The target is a LytTr DNA-binding domain from Eubacteriales, possibly one domain of a larger protein. The site is made mostly of beta strands and adjoining loops, with methionines and aromatic rings lying among charged side chains.

Target sequence: MKDEKYIPVICGKEAAKVKVSDVVMVMKDKRKLRIVTDKKEYDYYERMERVEPFLDSRFFCCLKGCYINMEKVVSMTDQMIYFDNGFKFGLGRQNFIRARQRYKLYLKKTEINEKKACNCKQNSI

The starting minibinder, 66 residues long: QMSDEDQEEEISRLFFRVYTRTGSGRAVVRALRRRLRTRRFSPRMREFALRLIRRLLREERRRRQQ

Backbone model:
């Protein structure tokens, strides 16, 4: 069982740990970093490079200063990305094409890894 | 001088800011229309913003018909 990773978020008087697996998107806008999760948004002064080490292979940089969690995507169509929390996000044509190609590869790799793990457990008993 | 890439980022970031704060496609449409009135975009980037507007309006119409 793998330990869950958390992003430390310090917002004024409050401090929180944000589960990486709950993260939908991370967006840098001027001096503020915005983290969208399943439940709420965090919006605070921070550098992207302080957060990037916590963003694993589920994350893809779809725009400069914008990461999406491919595990949270339910579909991509007509330059729109739809997430499982009801959020949606529009991309320009070239960035959308790149994002959709990367998402297809992510889905194929995830399907293959799940089949390997399942078969391995069944066969080793 | 703003490239098409910079203009695309501006449009997508505006979408993000408004949608995360409101949860409303109509609010995004209003924000995009306002930005198109106040800011000069290249023809390609104006088309991008208009495409997003049309998509969001279509989705709102379908929601209301339920």
């Amino acid at each position: 069982m793998k330990d869950e990773k958390y992003i430390p978020v310090i917002c004024g008087k409050e401090a929180a740990k944000v589960k990486v697996s709950d993260v939908v998107m991370v967006m840098k806008d001027k001096r503020k970093l915005r983290i969208v999760t399943d439940k709420k948004e965090y919006d605070y002064y921070e550098r992207m490079e302080r957060v990037e080490p916590f963003l694993d292979s589920r994350f893809f940089c779809c725009l400069k200063g914008c990461y999406i969690n491919m595990e949270k995507v339910v579909s991509m169509t007509d330059q729109m990305i739809y997430f499982d929390n009801g959020f949606k996000f529009g991309l320009g044509r070239q960035n959308f094409i790149r994002a959709r190609q990367r998402y297809k590869l992510y889905l194929k790799k995830t399907e293959i890894n799940e089949k390997k793990a399942c078969n391995c457990k069944q066969n080793s008993i | 001088q703003m490239s098409d890439e910079d203009q695309e980022e501006e449009i997508s970031r505006l979408f993000f800011r408004v949608y995360t704060r409101t949860g409303s496609g109509r609010a995004v449409v209003r924000a995009l229309r306002r930005r198109l009135r106040t800011r000069r975009f290249s023809p390609r980037m104006r088309e991008f913003a208009l495409r997003l507007i049309r998509r969001l309006l279509r989705e709102e119409r379908r929601r209301r018909q339920q």

The binder meets this site with its first and third helices. All structures and binding effects here are computed, not measured: each outcome comes from scoring a modelled interface. Mutations are always in the binder, and each design is built on and compared with the best so far, the baseline.

F15Q+T38I is predicted to improve binding and becomes the baseline. In helix 1, F15 lies against the target's M80, K88, F89 and G90. Glutamine gives up most of that surface but hydrogen-bonds to the G90 backbone, while binder S12 loses its own bond there. Position 38, in helix 2, makes no lasting contact before or after, so Q15 is the likelier contributor, though the pair cannot be separated.

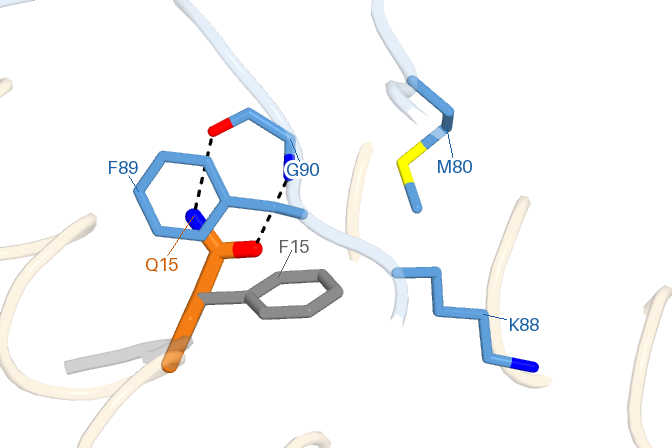
F15Q beside target M80, K88, F89 and G90, with the old side chain gray, the new one orange and target residues blue. Only one of the repeated predictions is pictured each time, with dashes for its possible hydrogen bonds; a bond that most other predictions lack is treated as absent in the text.

E9D+L56I scores below the baseline. The shorter aspartate hardly reaches the target, whereas E9 rests on its L63 and K64. In helix 3, isoleucine loses the leucine's contact with target K88. Both swaps preserve the type of side chain, which suggests that reach and shape matter here.

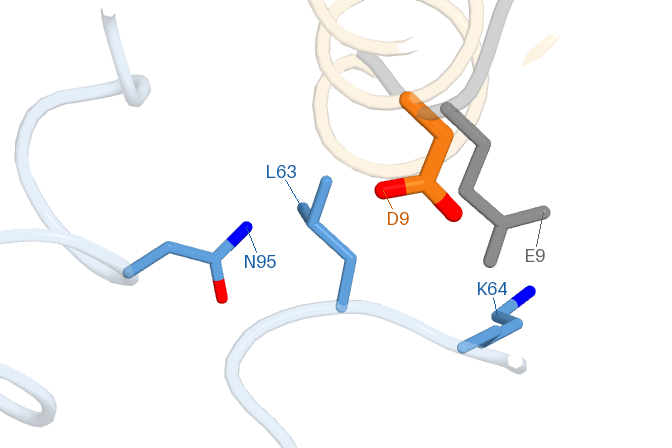
E9D with target L63, K64 and N95.

G25D brings a large predicted gain and is carried forward. Glycine offers the target no side chain from this spot in helix 2, but aspartate forms a salt bridge with target K88. That lysine loses contact with binder Y19 and L56, and binder S12 recovers its backbone hydrogen bond. The new charge pair is the most direct explanation.

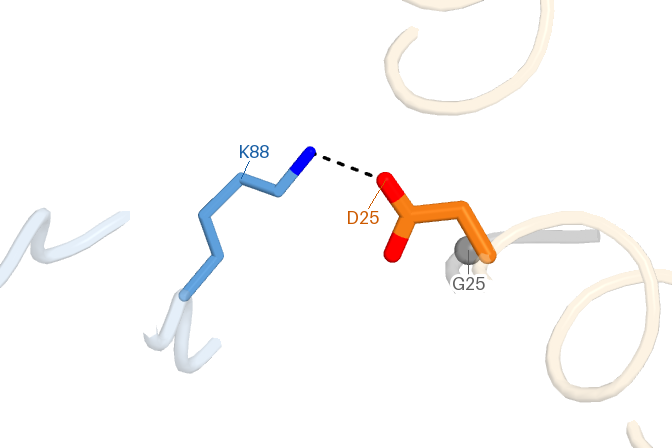
G25D and target K88.

With Y19F+L52M, predicted affinity increases, and both mutations join the baseline. The ring at position 19 stays against target F87 without its hydroxyl. In helix 3, methionine touches target G90 where leucine touched M80, and neighboring R51 settles against target Q79. The benefit could come from either mutation or both.

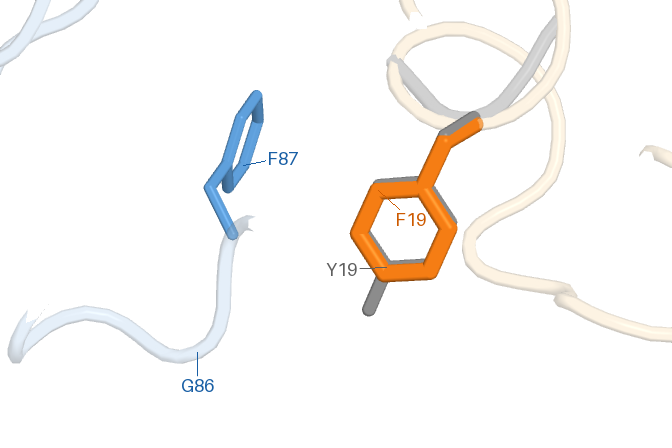
Y19F near target G86 and F87.

Q15D+D25E produces a large predicted loss. The baseline's Q15 touches target F89 and bonds to the G90 backbone, while D25 pairs with target K88. The mutant cannot be placed reliably, so its contacts are unknown. Aspartate lacks glutamine's reach and hydrogen-bond donor, and glutamate lengthens the salt-bridging arm, but these are only possible causes.

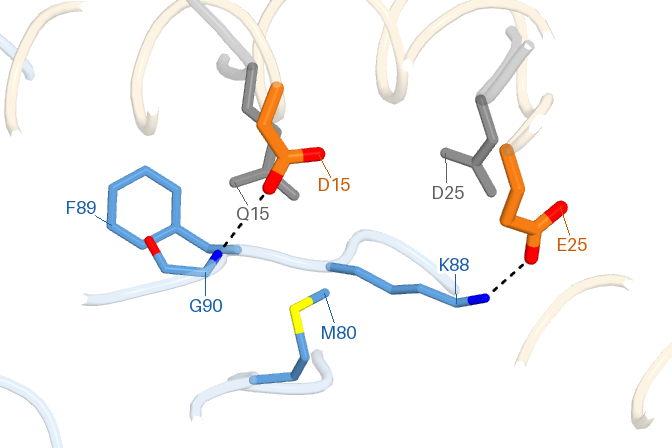
Q15D+D25E with target M80, K88, F89 and G90.

Q15H on its own scores far below the baseline. Histidine lies against target M80, K88 and F89, much as the original phenylalanine did, and makes no hydrogen bond to G90. Next door, binder F16 loses touch with target F87. This position seems to suit a flexible amide that can reach the backbone better than it suits a ring.

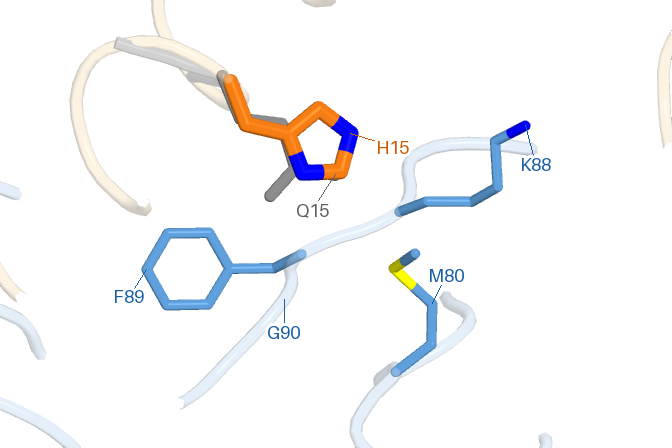
Q15H among target M80, K88, F89 and G90.

E9R+R13Q leaves predicted binding about the same, so the baseline stays. R9 gains a hydrogen bond to the backbone of target K64 but brings a positive charge close to that lysine. Q13 loses the arginine's bond to K64, keeps its contacts with target M27 and K28, and adds C66. These gains and losses may cancel.

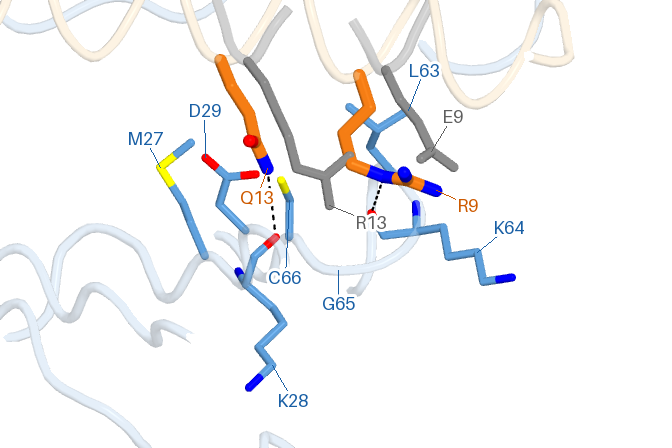
E9R+R13Q with target M27, K28, L63, K64 and C66.

R13Q+R21Y is predicted to impair binding severely. In the baseline, R13 bonds to the target backbone at K28 and K64, while R21 has no stable partner. No dependable structure emerges for the mutant, so contacts cannot explain the drop. Since R13Q is tolerated alongside E9R, either the tyrosine is costly or Q13 needs R9 to take over the K64 bond.

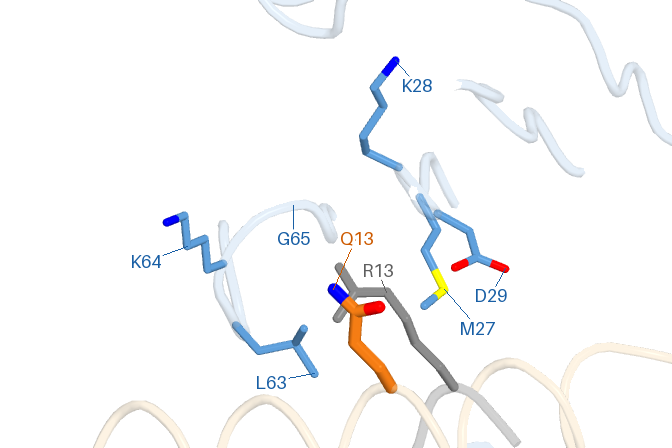
R13Q near target M27, K28, D29 and K64.

Predicted affinity decreases sharply with S12R+E59W. The small S12 fits against target F89 and bonds to the G90 backbone, and E59 in helix 3 bonds to target Y82 and pairs with K88. Bulkier replacements could crowd the first site and would remove the charge pair at the second, but the modelled complex is too uncertain to show what happens.

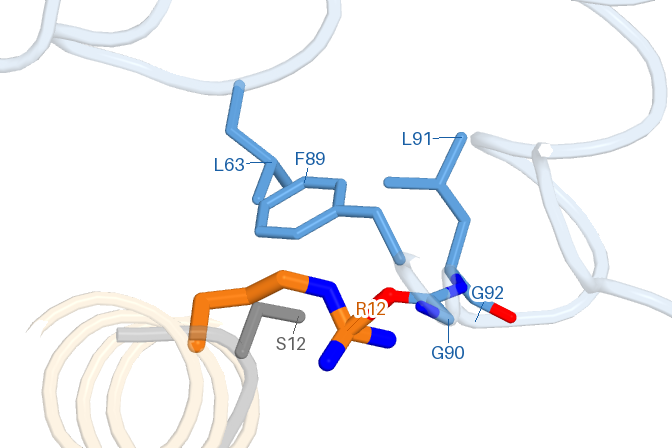
S12R with target L63, F89, G90, L91 and G92.

R55D+R58N gives a large predicted loss. From helix 3, R55 forms a salt bridge with target D78, bonds to Y82 and leans on M80. Aspartate keeps only a glancing contact with D78, now a like charge. R58 merely brushes D78 and N58 has no regular partner, so position 55 is the stronger suspect.

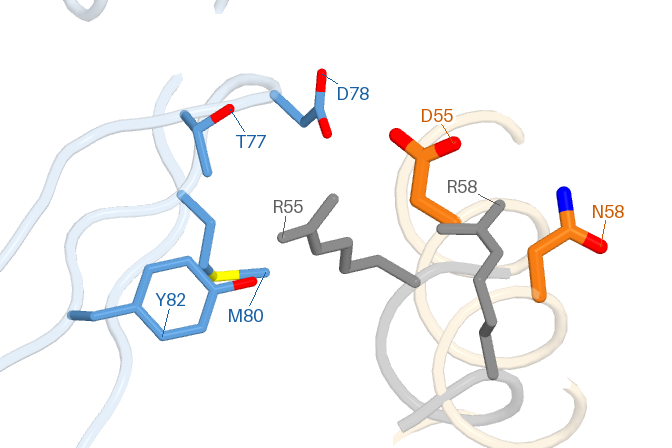
R55D+R58N beside target T77, D78, M80 and Y82.

F19A+L56F scores below the baseline. Alanine still touches target F87, and F56 keeps target M80 while adding K88, so the contacts alone do not explain the result. A methyl group presumably covers less of F87 than a ring does, though the extra bulk at position 56 may also count.

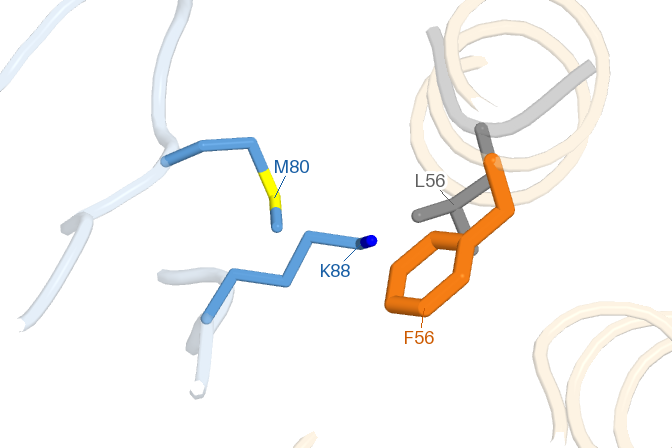
L56F with target M80 and K88.

E9Q+Q15H is predicted to impair binding. Histidine again trades the hydrogen bond to target G90 for contact with M80 and K88. Q9 stays against target L63 and bonds to the K64 backbone, which binder R13 releases. The loss is milder than with Q15H alone, hinting that Q9 partly compensates in this setting.

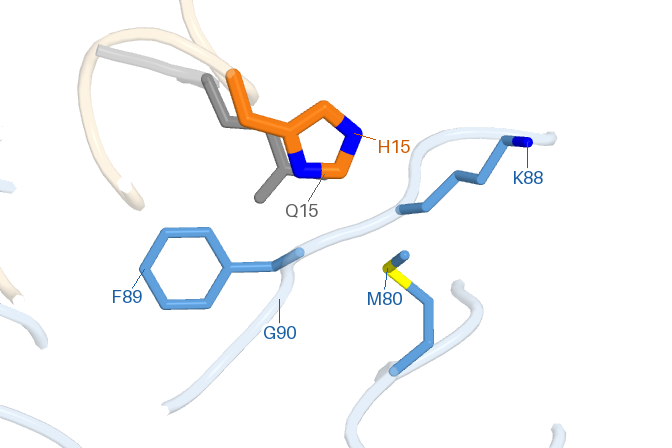
Q15H alongside target M80, K88, F89 and G90.

For R17K+D25R, predicted affinity decreases. R17 only grazes the target, whereas K17 forms a salt bridge with its D29, at the price of sitting near its positive R34. Meanwhile R25 replaces the attraction to target K88 with a like-charge encounter. The likely repulsions may outweigh the new bridge.

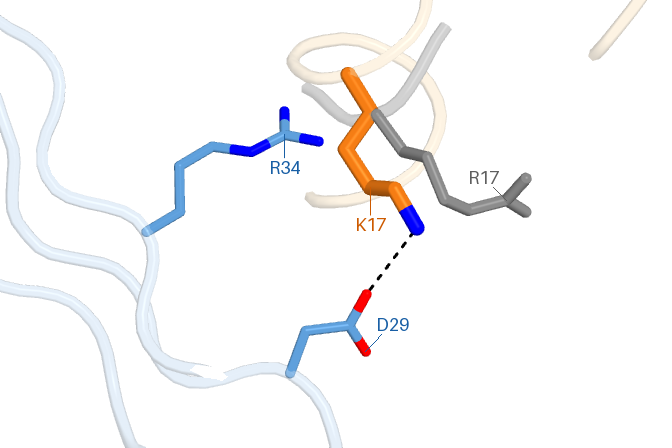
R17K with target D29 and R34.

S12M+F16W scores far below the baseline. Methionine reaches target M27, L63 and C66 but gives up serine's hydrogen bond to G90. Tryptophan keeps the phenylalanine's hydrophobic partners, target M25, M27, V36, F87 and F89, and loses R34. Binder E9, R13 and Q15 also shed contacts, as though the added bulk disturbs the seating of helix 1.

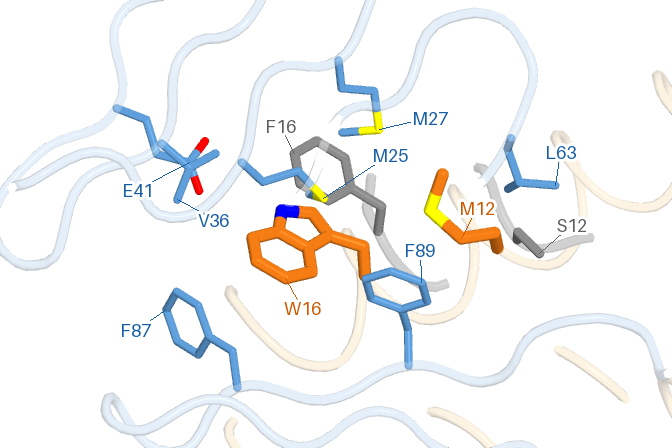
S12M+F16W among target M25, M27, V36, L63, F87 and F89.

A large predicted loss follows from D25Y+L56F. Tyrosine lies against target K88 and bonds to its backbone, but cannot supply the salt bridge. F56 touches target M80, as leucine does. The result fits a preference for aspartate at position 25, although L56F appears in an earlier losing design too and may share the blame.

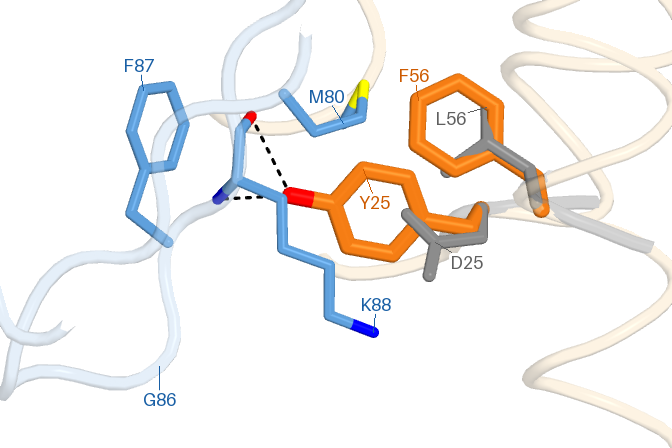
D25Y+L56F with target M80, G86, F87 and K88.

F16L+L56N is predicted to impair binding greatly. Leucine still meets target M25, M27 and F89 but no longer reaches R34, V36 or F87. N56 exchanges hydrophobic contact with target M80 for a hydrogen bond to K88, and binder E8 and E9 slip off target L63. Thinner nonpolar packing at both mutated positions is a plausible cause.

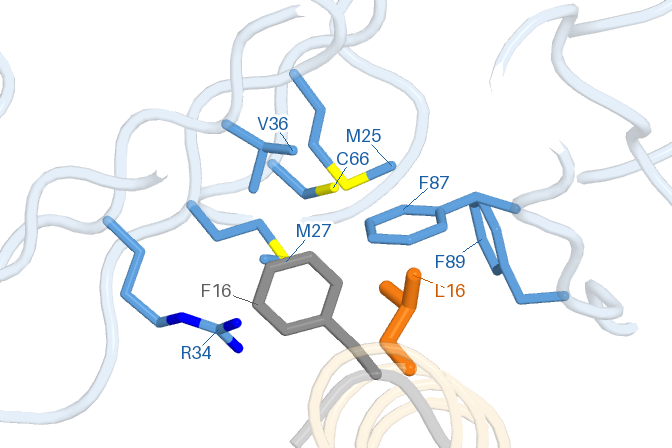
F16L with target M25, M27, R34, V36, F87 and F89.

The best design overall is therefore the baseline carrying F15Q+Y19F+G25D+T38I+L52M. It scores far above the starting binder, and its interface is predicted with confidence.

Its sequence: QMSDEDQEEEISRLQFRVFTRTGSDRAVVRALRRRLRIRRFSPRMREFALRMIRRLLREERRRRQQ

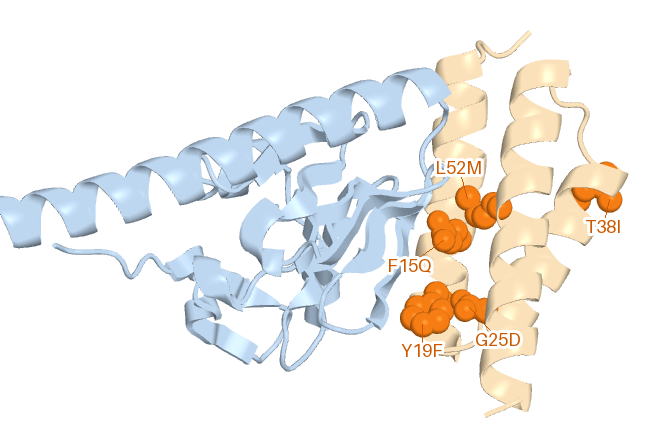
The whole final complex, with the target pale blue, the binder pale orange and side chains that differ from the start as orange spheres.

Against this target, the predictions favor a first helix that combines fitted hydrophobic packing with hydrogen bonds to the target backbone. Binder F16 covers the patch formed by target M25, M27, V36, F87 and F89, with binder F19 also on F87. Around that core, a small serine at 12 and a glutamine at 15 bond to target G90, while binder E8 and R13 engage the backbone at G92 and at K28 and K64, respectively. Positions 9 and 13 allow some exchange when changed together.

Along the other helices, the predictions favor complementary charge. Aspartate at 25, facing target K88, is the only gain traced to a single mutation. Binder E59 pairs with the same lysine, binder R51 and R55 pair with target D78, and binder M52 and L56 add nonpolar contact with target G90 and M80.

The changes to avoid are a ring at 15, bulk at 12, a larger or smaller side chain at 16, replacing the leucine at 56, and reversing the charge at 25 or 55. Apart from histidine at 15, these cautions rest on paired mutations, so the predicted cost of each alone remains uncertain.